# Mutating a nanobody against a bacterial DUF3892 protein

The starting design is a 115-residue nanobody that sits with its CDR1 against a helix of the target and its CDR3 against the neighbouring strands and loops. The target is a bacterial DUF3892 domain-containing protein, possibly just one domain of it.

Target sequence: MADVQVTCINKRDRNSTHEGITHLGNPNSANGGWKWTRAQVIASIEAKDNTFYTMVNGNRGNIGVVDGPNGKYVRTYADGKWNDNLLALPECS

Starting nanobody: QVQLVESGGGLVQAGGSLRLSCAASGFTRPSGLRYWYRQAPGKEREWVAAIILSTGSAEYADSVKGRFTISRDNAKNTVYLQMNSLKPEDTAVYYCYVFQGNQYWGQGTQVTVSA

The two are predicted to dock like this:
Amino acid sequence: MADVQVTCINKRDRNSTHEGITHLGNPNSANGGWKWTRAQVIASIEAKDNTFYTMVNGNRGNIGVVDGPNGKYVRTYADGKWNDNLLALPECS
Amino acid sequence: QVQLVESGGGLVQAGGSLRLSCAASGFTRPSGLRYWYRQAPGKEREWVAAIILSTGSAEYADSVKGRFTISRDNAKNTVYLQMNSLKPEDTAVYYCYVFQGNQYWGQGTQVTVSA
């Protein structure tokens, strides 16, 4: 299972929370830039093809799947607690 | 080394059918997902279909639902795209794709649908 860094997100609008994240990506990945829909990232995690993470100010955040009332979405967690590090990432082009 | 090899492309009249194949080799761990993408001239590469290899569960882009069927043969490590009721707008290079740590693209197979 390969570990993949996410460095950018897209949201429905600038005020969206985690439920509004629509895409995750990394334009500078060593084997070529990528941008996936939230659904593609969730499917990859659930199929155990990849794990995904962020690095914000030197701190690793793991990306997990949350089964929310309006459907599944993604959020970072560290030390057993959810956090907002995904929302700190710049917008994907 | 990881390889994805597409085959089965060609020239077909509108309303016709084609079956594409993608054979995979060289992965140290079997991927759980396989994808088809396509790229028409002057357009961005677009997702077409995906399959979960363990269950055979499939998803499709709206533009191909009801016309295309993705399937797999796990013994041959091969996925297929059965394309029916082809339209000129289906003309593209079709790519097999895996994302497992890295992105892996096949070389592509040309599909041309004439009016």

All structures and outcomes here come from computation, not from measurement. Numbering runs sequentially along each chain rather than following an antibody scheme.

In the nanobody's CDR1, Leu33 rests on the target's Ala43, Ser44 and Ala47, Tyr35 lies against target Trp36, and the backbones of Gly32 and Leu33 hydrogen-bond to target Asp49. Framework Tyr37 bonds to target Gln40. In CDR3, Tyr97 also meets target Trp36, Phe99 sits against the target's Val4, Trp34 and Trp36, and the backbones of Phe99 and Gly101 bond to target Asn50. Asn102 and Gln103 reach the target loop from Asn31 to Gly33.

Every mutation is in the nanobody, and each variant is compared with its parent, the best design up to that point.

## F99Y and Q103L

Is predicted binding preserved, improved or reduced following F99Y and Q103L? Greatly reduced, so the parent stays.

The variant has no reliable placement on the target. Tyr99 brings a hydroxyl to the hydrophobic patch around target Trp34, while Leu103 lacks the amide that bonded to the backbone of target Gly32 and Gly33. Either could be responsible.

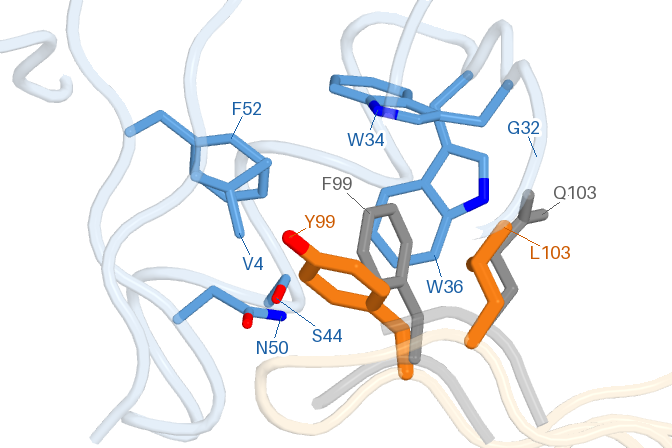
F99Y and Q103L overlaid on the parent's pose near target Trp34, Trp36 and Gly32, with old side chains gray, new ones orange and target residues blue. In every panel, a dashed line is a polar contact in that particular model; only those that persist from model to model count as bonds in the text.

## G32A

Relative to the parent, is the G32A variant predicted to bind more tightly or more loosely? More tightly, and it becomes the parent.

Ala32 keeps the backbone bond to target Asp49 and adds a methyl against target Ala47, a small hydrophobic contact that plausibly explains the gain. In CDR3, the bond to target Asn31 passes from Asn102 to the backbone of Gln103.

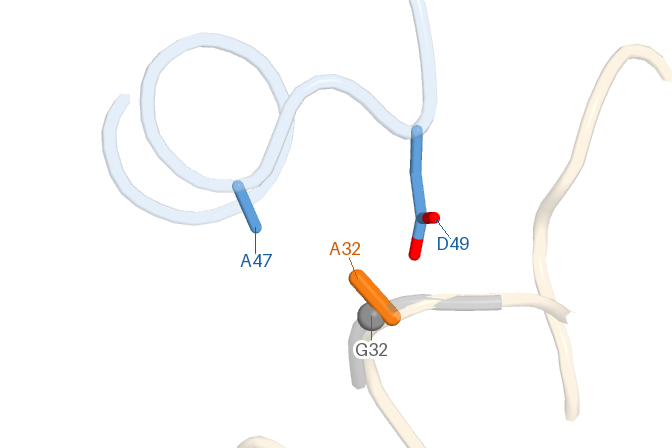
G32A beside target Ala47 and Asp49.

## A32I and G101D

Is the variant with A32I and G101D expected to bind worse than the parent? Yes, far worse, and it is dropped.

No dependable binding mode emerges. Branched Ile32 may crowd target Ala47, and Asp101 adds bulk and charge where glycine's backbone bonded to target Asn50. Their effects cannot be separated.

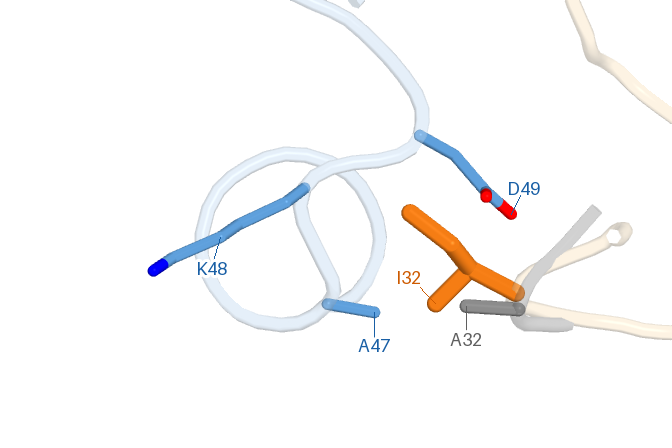
A32I overlaid on the parent's pose near target Ala47, Lys48 and Asp49.

## Y97F and Q100R

Do Y97F and Q100R preserve, improve or reduce predicted binding? They improve it, and both are carried forward.

Gln100 only brushed the target, whereas Arg100 lies along target Asp49, forms a salt bridge with it and bonds to its backbone. Phe97 gives up tyrosine's hydrogen bond to target Trp36 and most of that contact. The bonds from nanobody Arg29, Tyr37 and Gln103 to the target's Lys48, Gln40 and Gly33, respectively, also go. The charge pairing is an appealing explanation, but neither mutation is tested alone.

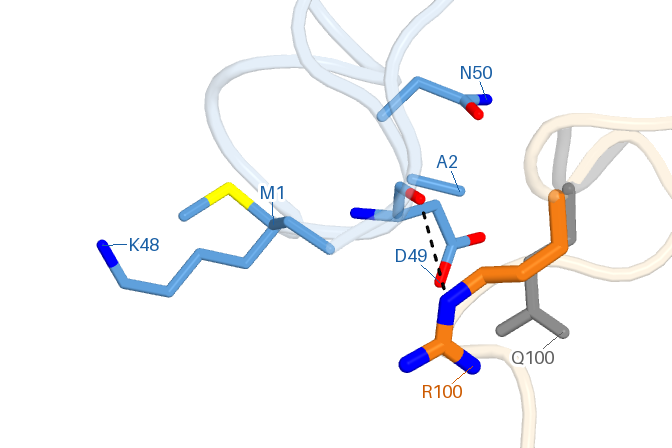
Q100R near target Ala2, Asp49 and Asn50.

## A32G and F99M

Do A32G and F99M make a tighter or a looser binder in the model? A much looser one, so neither is kept.

The complex can no longer be modelled with confidence. Gly32 removes the methyl that met target Ala47, and flexible Met99 may be a poor substitute for a flat ring against the target's tryptophans.

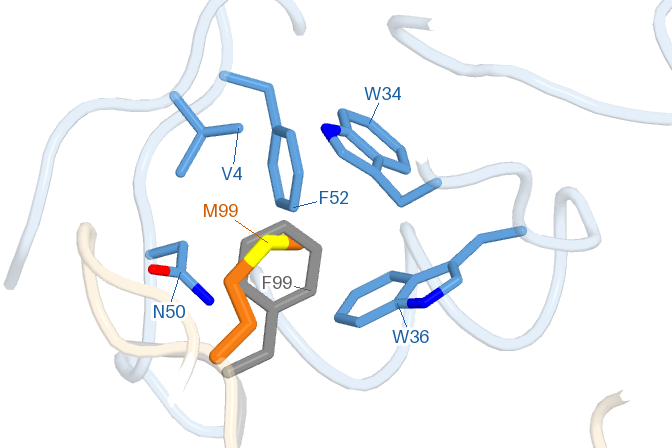
F99M near target Val4, Trp34 and Trp36.

## A32R and F99V

Is predicted binding worse with A32R and F99V? Yes, much worse, and the parent stands.

The nanobody's position becomes uncertain. Arg32 puts a long, charged side chain where a methyl met target Ala47, and Val99 is probably too short to cover the patch that phenylalanine did.

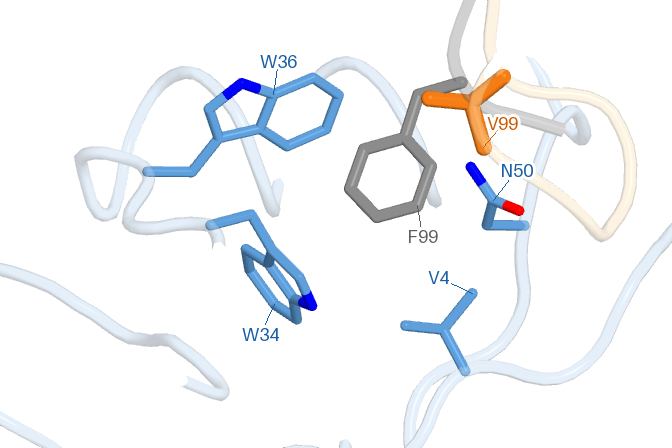
F99V overlaid on the parent's pose near target Val4, Trp34 and Trp36.

## G101L

Is computed binding preserved, improved or reduced following G101L? Sharply reduced, and the variant is set aside.

This mutation alone leaves the nanobody without a trustworthy placement. Gly101 bonded to target Asn50 through its backbone, and that approach may require the absence of a side chain, or a backbone shape that glycine adopts easily.

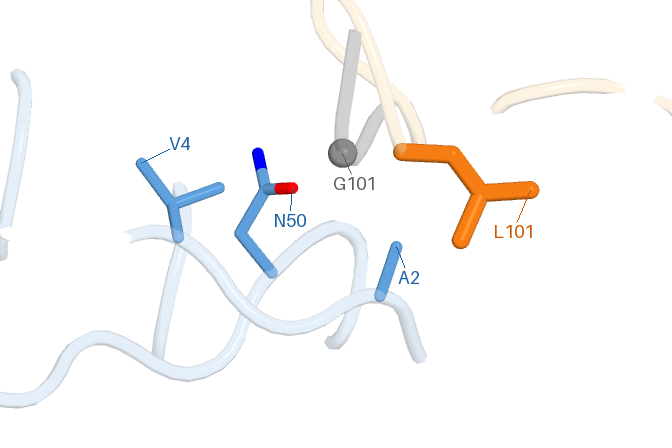
G101L overlaid on the parent's pose near target Ala2, Val4 and Asn50.

## A32Y and F97Y

Is the variant with A32Y and F97Y a tighter or a looser predicted binder? Looser, so the parent remains.

Tyr32 keeps alanine's contacts with target Ala47 and Asp49, and Tyr97 regains its bond and ring contact with target Trp36. Nanobody Tyr37, which bonds to Trp36 in the parent, switches back to target Gln40. Leu33 and Arg100 add contacts with target Ser44 and Ala2, respectively. These changes do not obviously explain the decline.

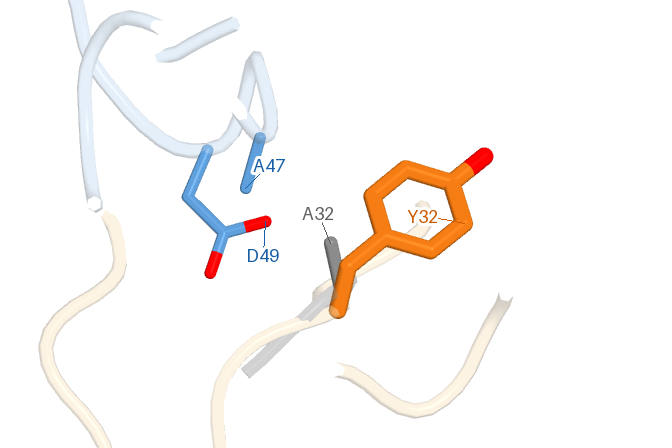
A32Y beside target Ala47 and Asp49.

## L33I and N102L

Is the variant with L33I and N102L modelled as a worse binder than the parent? No, it is better, and it becomes the new parent.

Like leucine, Ile33 rests on target Ala43 and Ala47 and bonds through its backbone to target Asp49. Leu102 lies against target Asn31, as asparagine did. A subtly better hydrophobic fit is possible, but the unchanged partners do not show which mutation helps.

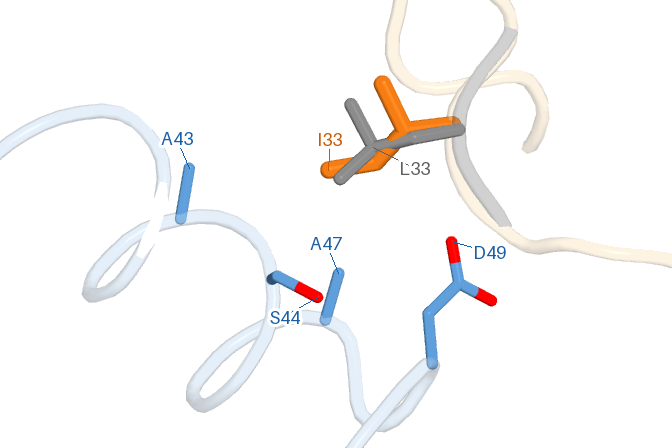
L33I near target Ala43, Ser44, Ala47 and Asp49.

## F99L and L102T

Do F99L and L102T preserve, improve or reduce expected binding? They reduce it greatly and are discarded.

No convincing arrangement of the complex is found. Leu99 is hydrophobic but offers the target's tryptophans no aromatic face, and Thr102 is shorter and more polar than the leucine beside target Asn31. Both may contribute.

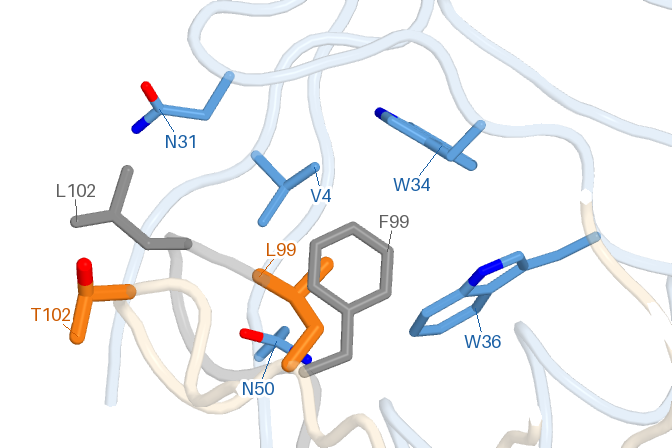
F99L and L102T near target Trp34, Trp36 and Asn31.

## A32P and Y35R

With A32P and Y35R, is binding predicted to be tighter or looser? Far looser, and the parent is retained.

The model cannot place this variant reliably. Proline restricts the backbone and lacks an amide hydrogen, which could disturb the bond from position 32 to target Asp49. Arg35 replaces the ring against target Trp36 with a flexible, charged chain.

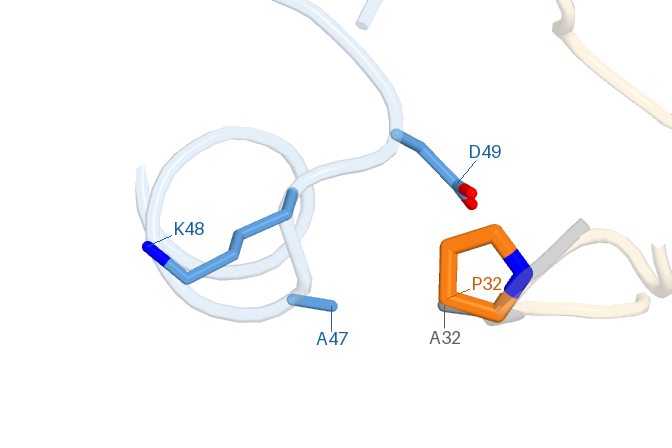
A32P overlaid on the parent's pose near target Ala47, Lys48 and Asp49.

## R100S and G101L

Is the variant with R100S and G101L predicted to bind worse? Yes, far worse, so it is not kept.

How it would sit on the target is unclear. Ser100 lacks arginine's reach and charge toward target Asp49, but G101L was already very damaging alone, so this says little about position 100.

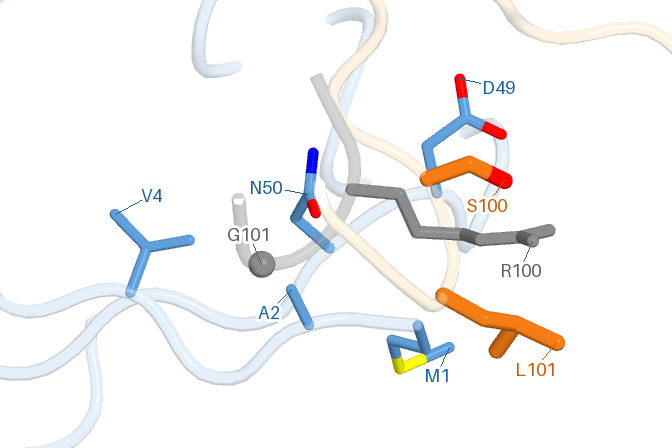
R100S and G101L near target Ala2, Asp49 and Asn50.

## R29N and L102T

Is modelled binding preserved, improved or reduced following R29N and L102T? Strongly reduced, leaving the parent in place.

Arg29 only grazed target Met1, and Asn29 makes no consistent contact. Thr102 trades leucine's packing against target Asn31 for a hydrogen bond, and Gln103 regains its bond to the backbone of target Gly33. The added bonds may not repay the lost packing and positive charge, though the contacts hardly account for so large a drop.

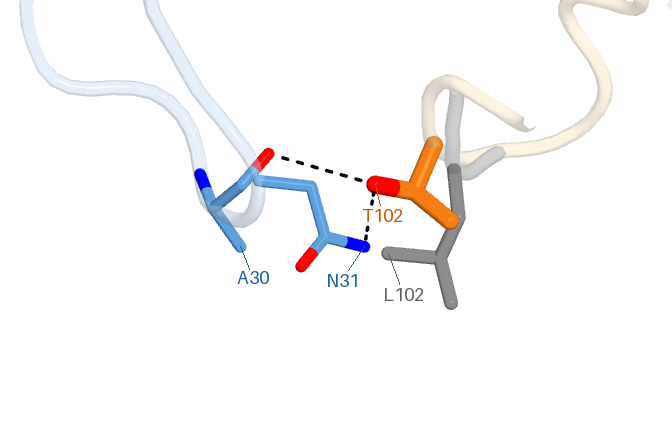
L102T beside target Ala30 and Asn31.

## F97Y and L102G

Are F97Y and L102G expected to tighten or loosen binding? They loosen it greatly, and both are dropped.

Tyr97 again bonds to and lies against target Trp36, while Tyr37 moves its bond from that residue to target Gln40. Phe99 adds contacts with target Asn50 and Phe52, but Gly102 nearly loses touch with target Asn31. Removing leucine may be the main cost, although both variants that restore Tyr97 fall behind their parent.

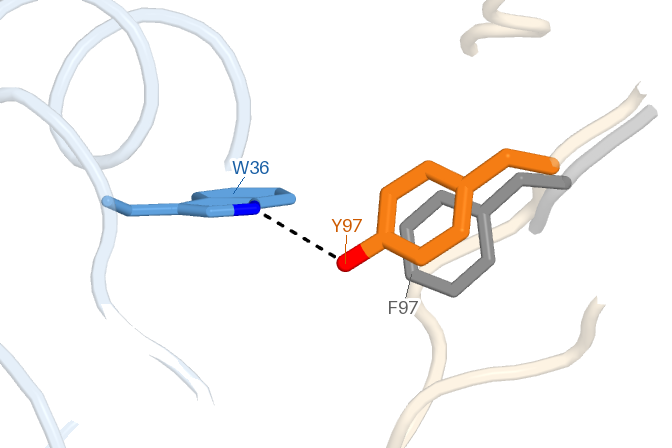
F97Y beside target Trp36.

## F99W

Is the F99W variant a worse predicted binder than the parent? Yes, by a wide margin, so Phe99 stays.

Trp99 keeps phenylalanine's partners, but the nanobody shifts. In CDR1, Ala32 moves from target Ala47 to Ala43, and Ile33 loses both target Ala47 and its backbone bond to target Asp49. Arg29 gains a salt bridge to Asp49 and a bond to the Ala47 backbone. The larger ring appears to be accommodated at the expense of CDR1's fit.

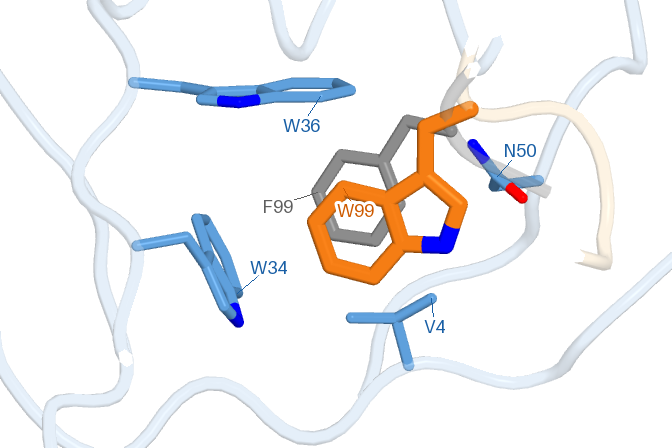
F99W near target Val4, Trp34, Trp36 and Asn50.

## S31Y

Does S31Y preserve, improve or reduce predicted binding? It roughly preserves it, and the parent is unchanged.

Ser31 makes only glancing contact with target Asp49, and so does Tyr31. The ring seems to find nothing useful to lie against.

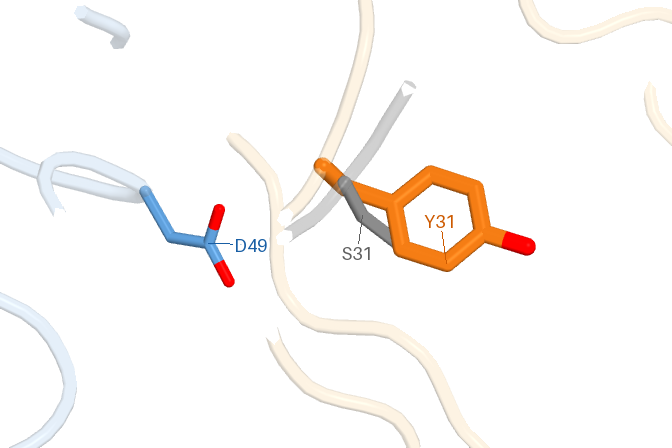
S31Y beside target Asp49.

## S31A

Is the S31A variant a tighter or a looser binder in the model? Neither; its predicted affinity is about the parent's, and Ser31 stays.

Ala31 also just skims target Asp49. With large and small replacements behaving alike, this side chain probably contributes little.

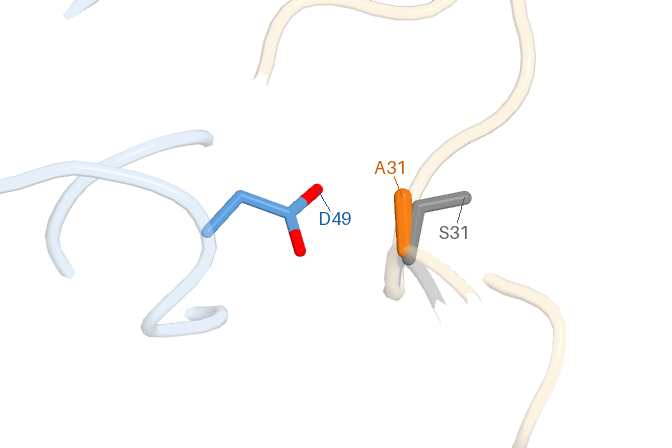
S31A beside target Asp49.

## A32G and Y35M

Is binding expected to be worse with A32G and Y35M? Yes, much worse, and neither is adopted.

Gly32 loses the close contact with target Ala47 and the backbone bond to target Asp49. Met35 still lies against target Trp36, though without an aromatic ring. The earlier gain from G32A suggests that reversing it explains part of the loss.

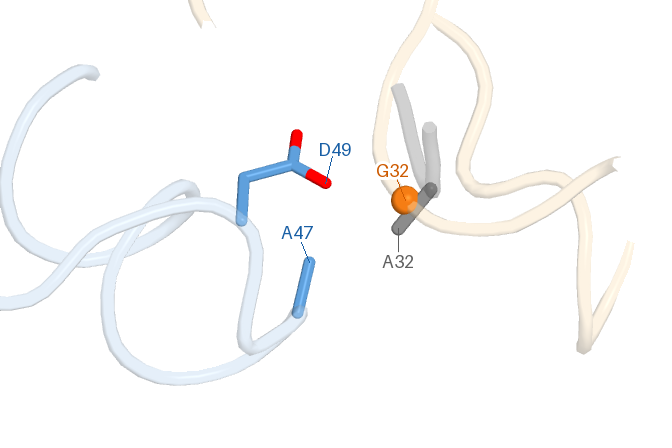
A32G beside target Ala47 and Asp49.

## The resulting design

The best design overall carries G32A, L33I, Y97F, Q100R and N102L. It is predicted to bind far better than the starting nanobody, with a confidently modelled interface.

Final nanobody: QVQLVESGGGLVQAGGSLRLSCAASGFTRPSAIRYWYRQAPGKEREWVAAIILSTGSAEYADSVKGRFTISRDNAKNTVYLQMNSLKPEDTAVYYCFVFRGLQYWGQGTQVTVSA

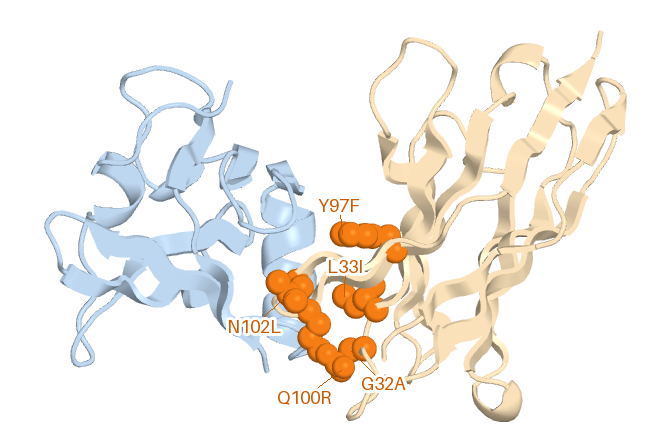
The whole final complex, with the target pale blue, the nanobody pale orange and side chains that differ from the start as orange spheres.

## What this target wants from a binder

The predictions favor phenylalanine at nanobody position 99, against the target's Val4, Trp34 and Trp36, and glycine at 101, with both backbones bonding to target Asn50. In CDR1, they favor a small alanine at 32 and an aliphatic isoleucine at 33, covering target Ala43 and Ala47 while their backbones bond to target Asp49.

Around this core, Tyr35 lies against target Trp36 and Tyr37 bonds to it, while Leu102 and Gln103 hold the target loop at Asn31. Arg100 suits acidic target Asp49, though the final model shows close contact rather than the earlier salt bridge. Support for Ile33, Phe97, Arg100 and Leu102 comes only from paired mutations, and position 31 appears tolerant.

The clearest things to avoid are tryptophan at 99, leucine at 101 and glycine at 32. Other replacements at 99, bulky residues or proline at 32, loss of the ring at 35 and small residues at 102 also fare poorly in the predictions, but always alongside a second mutation.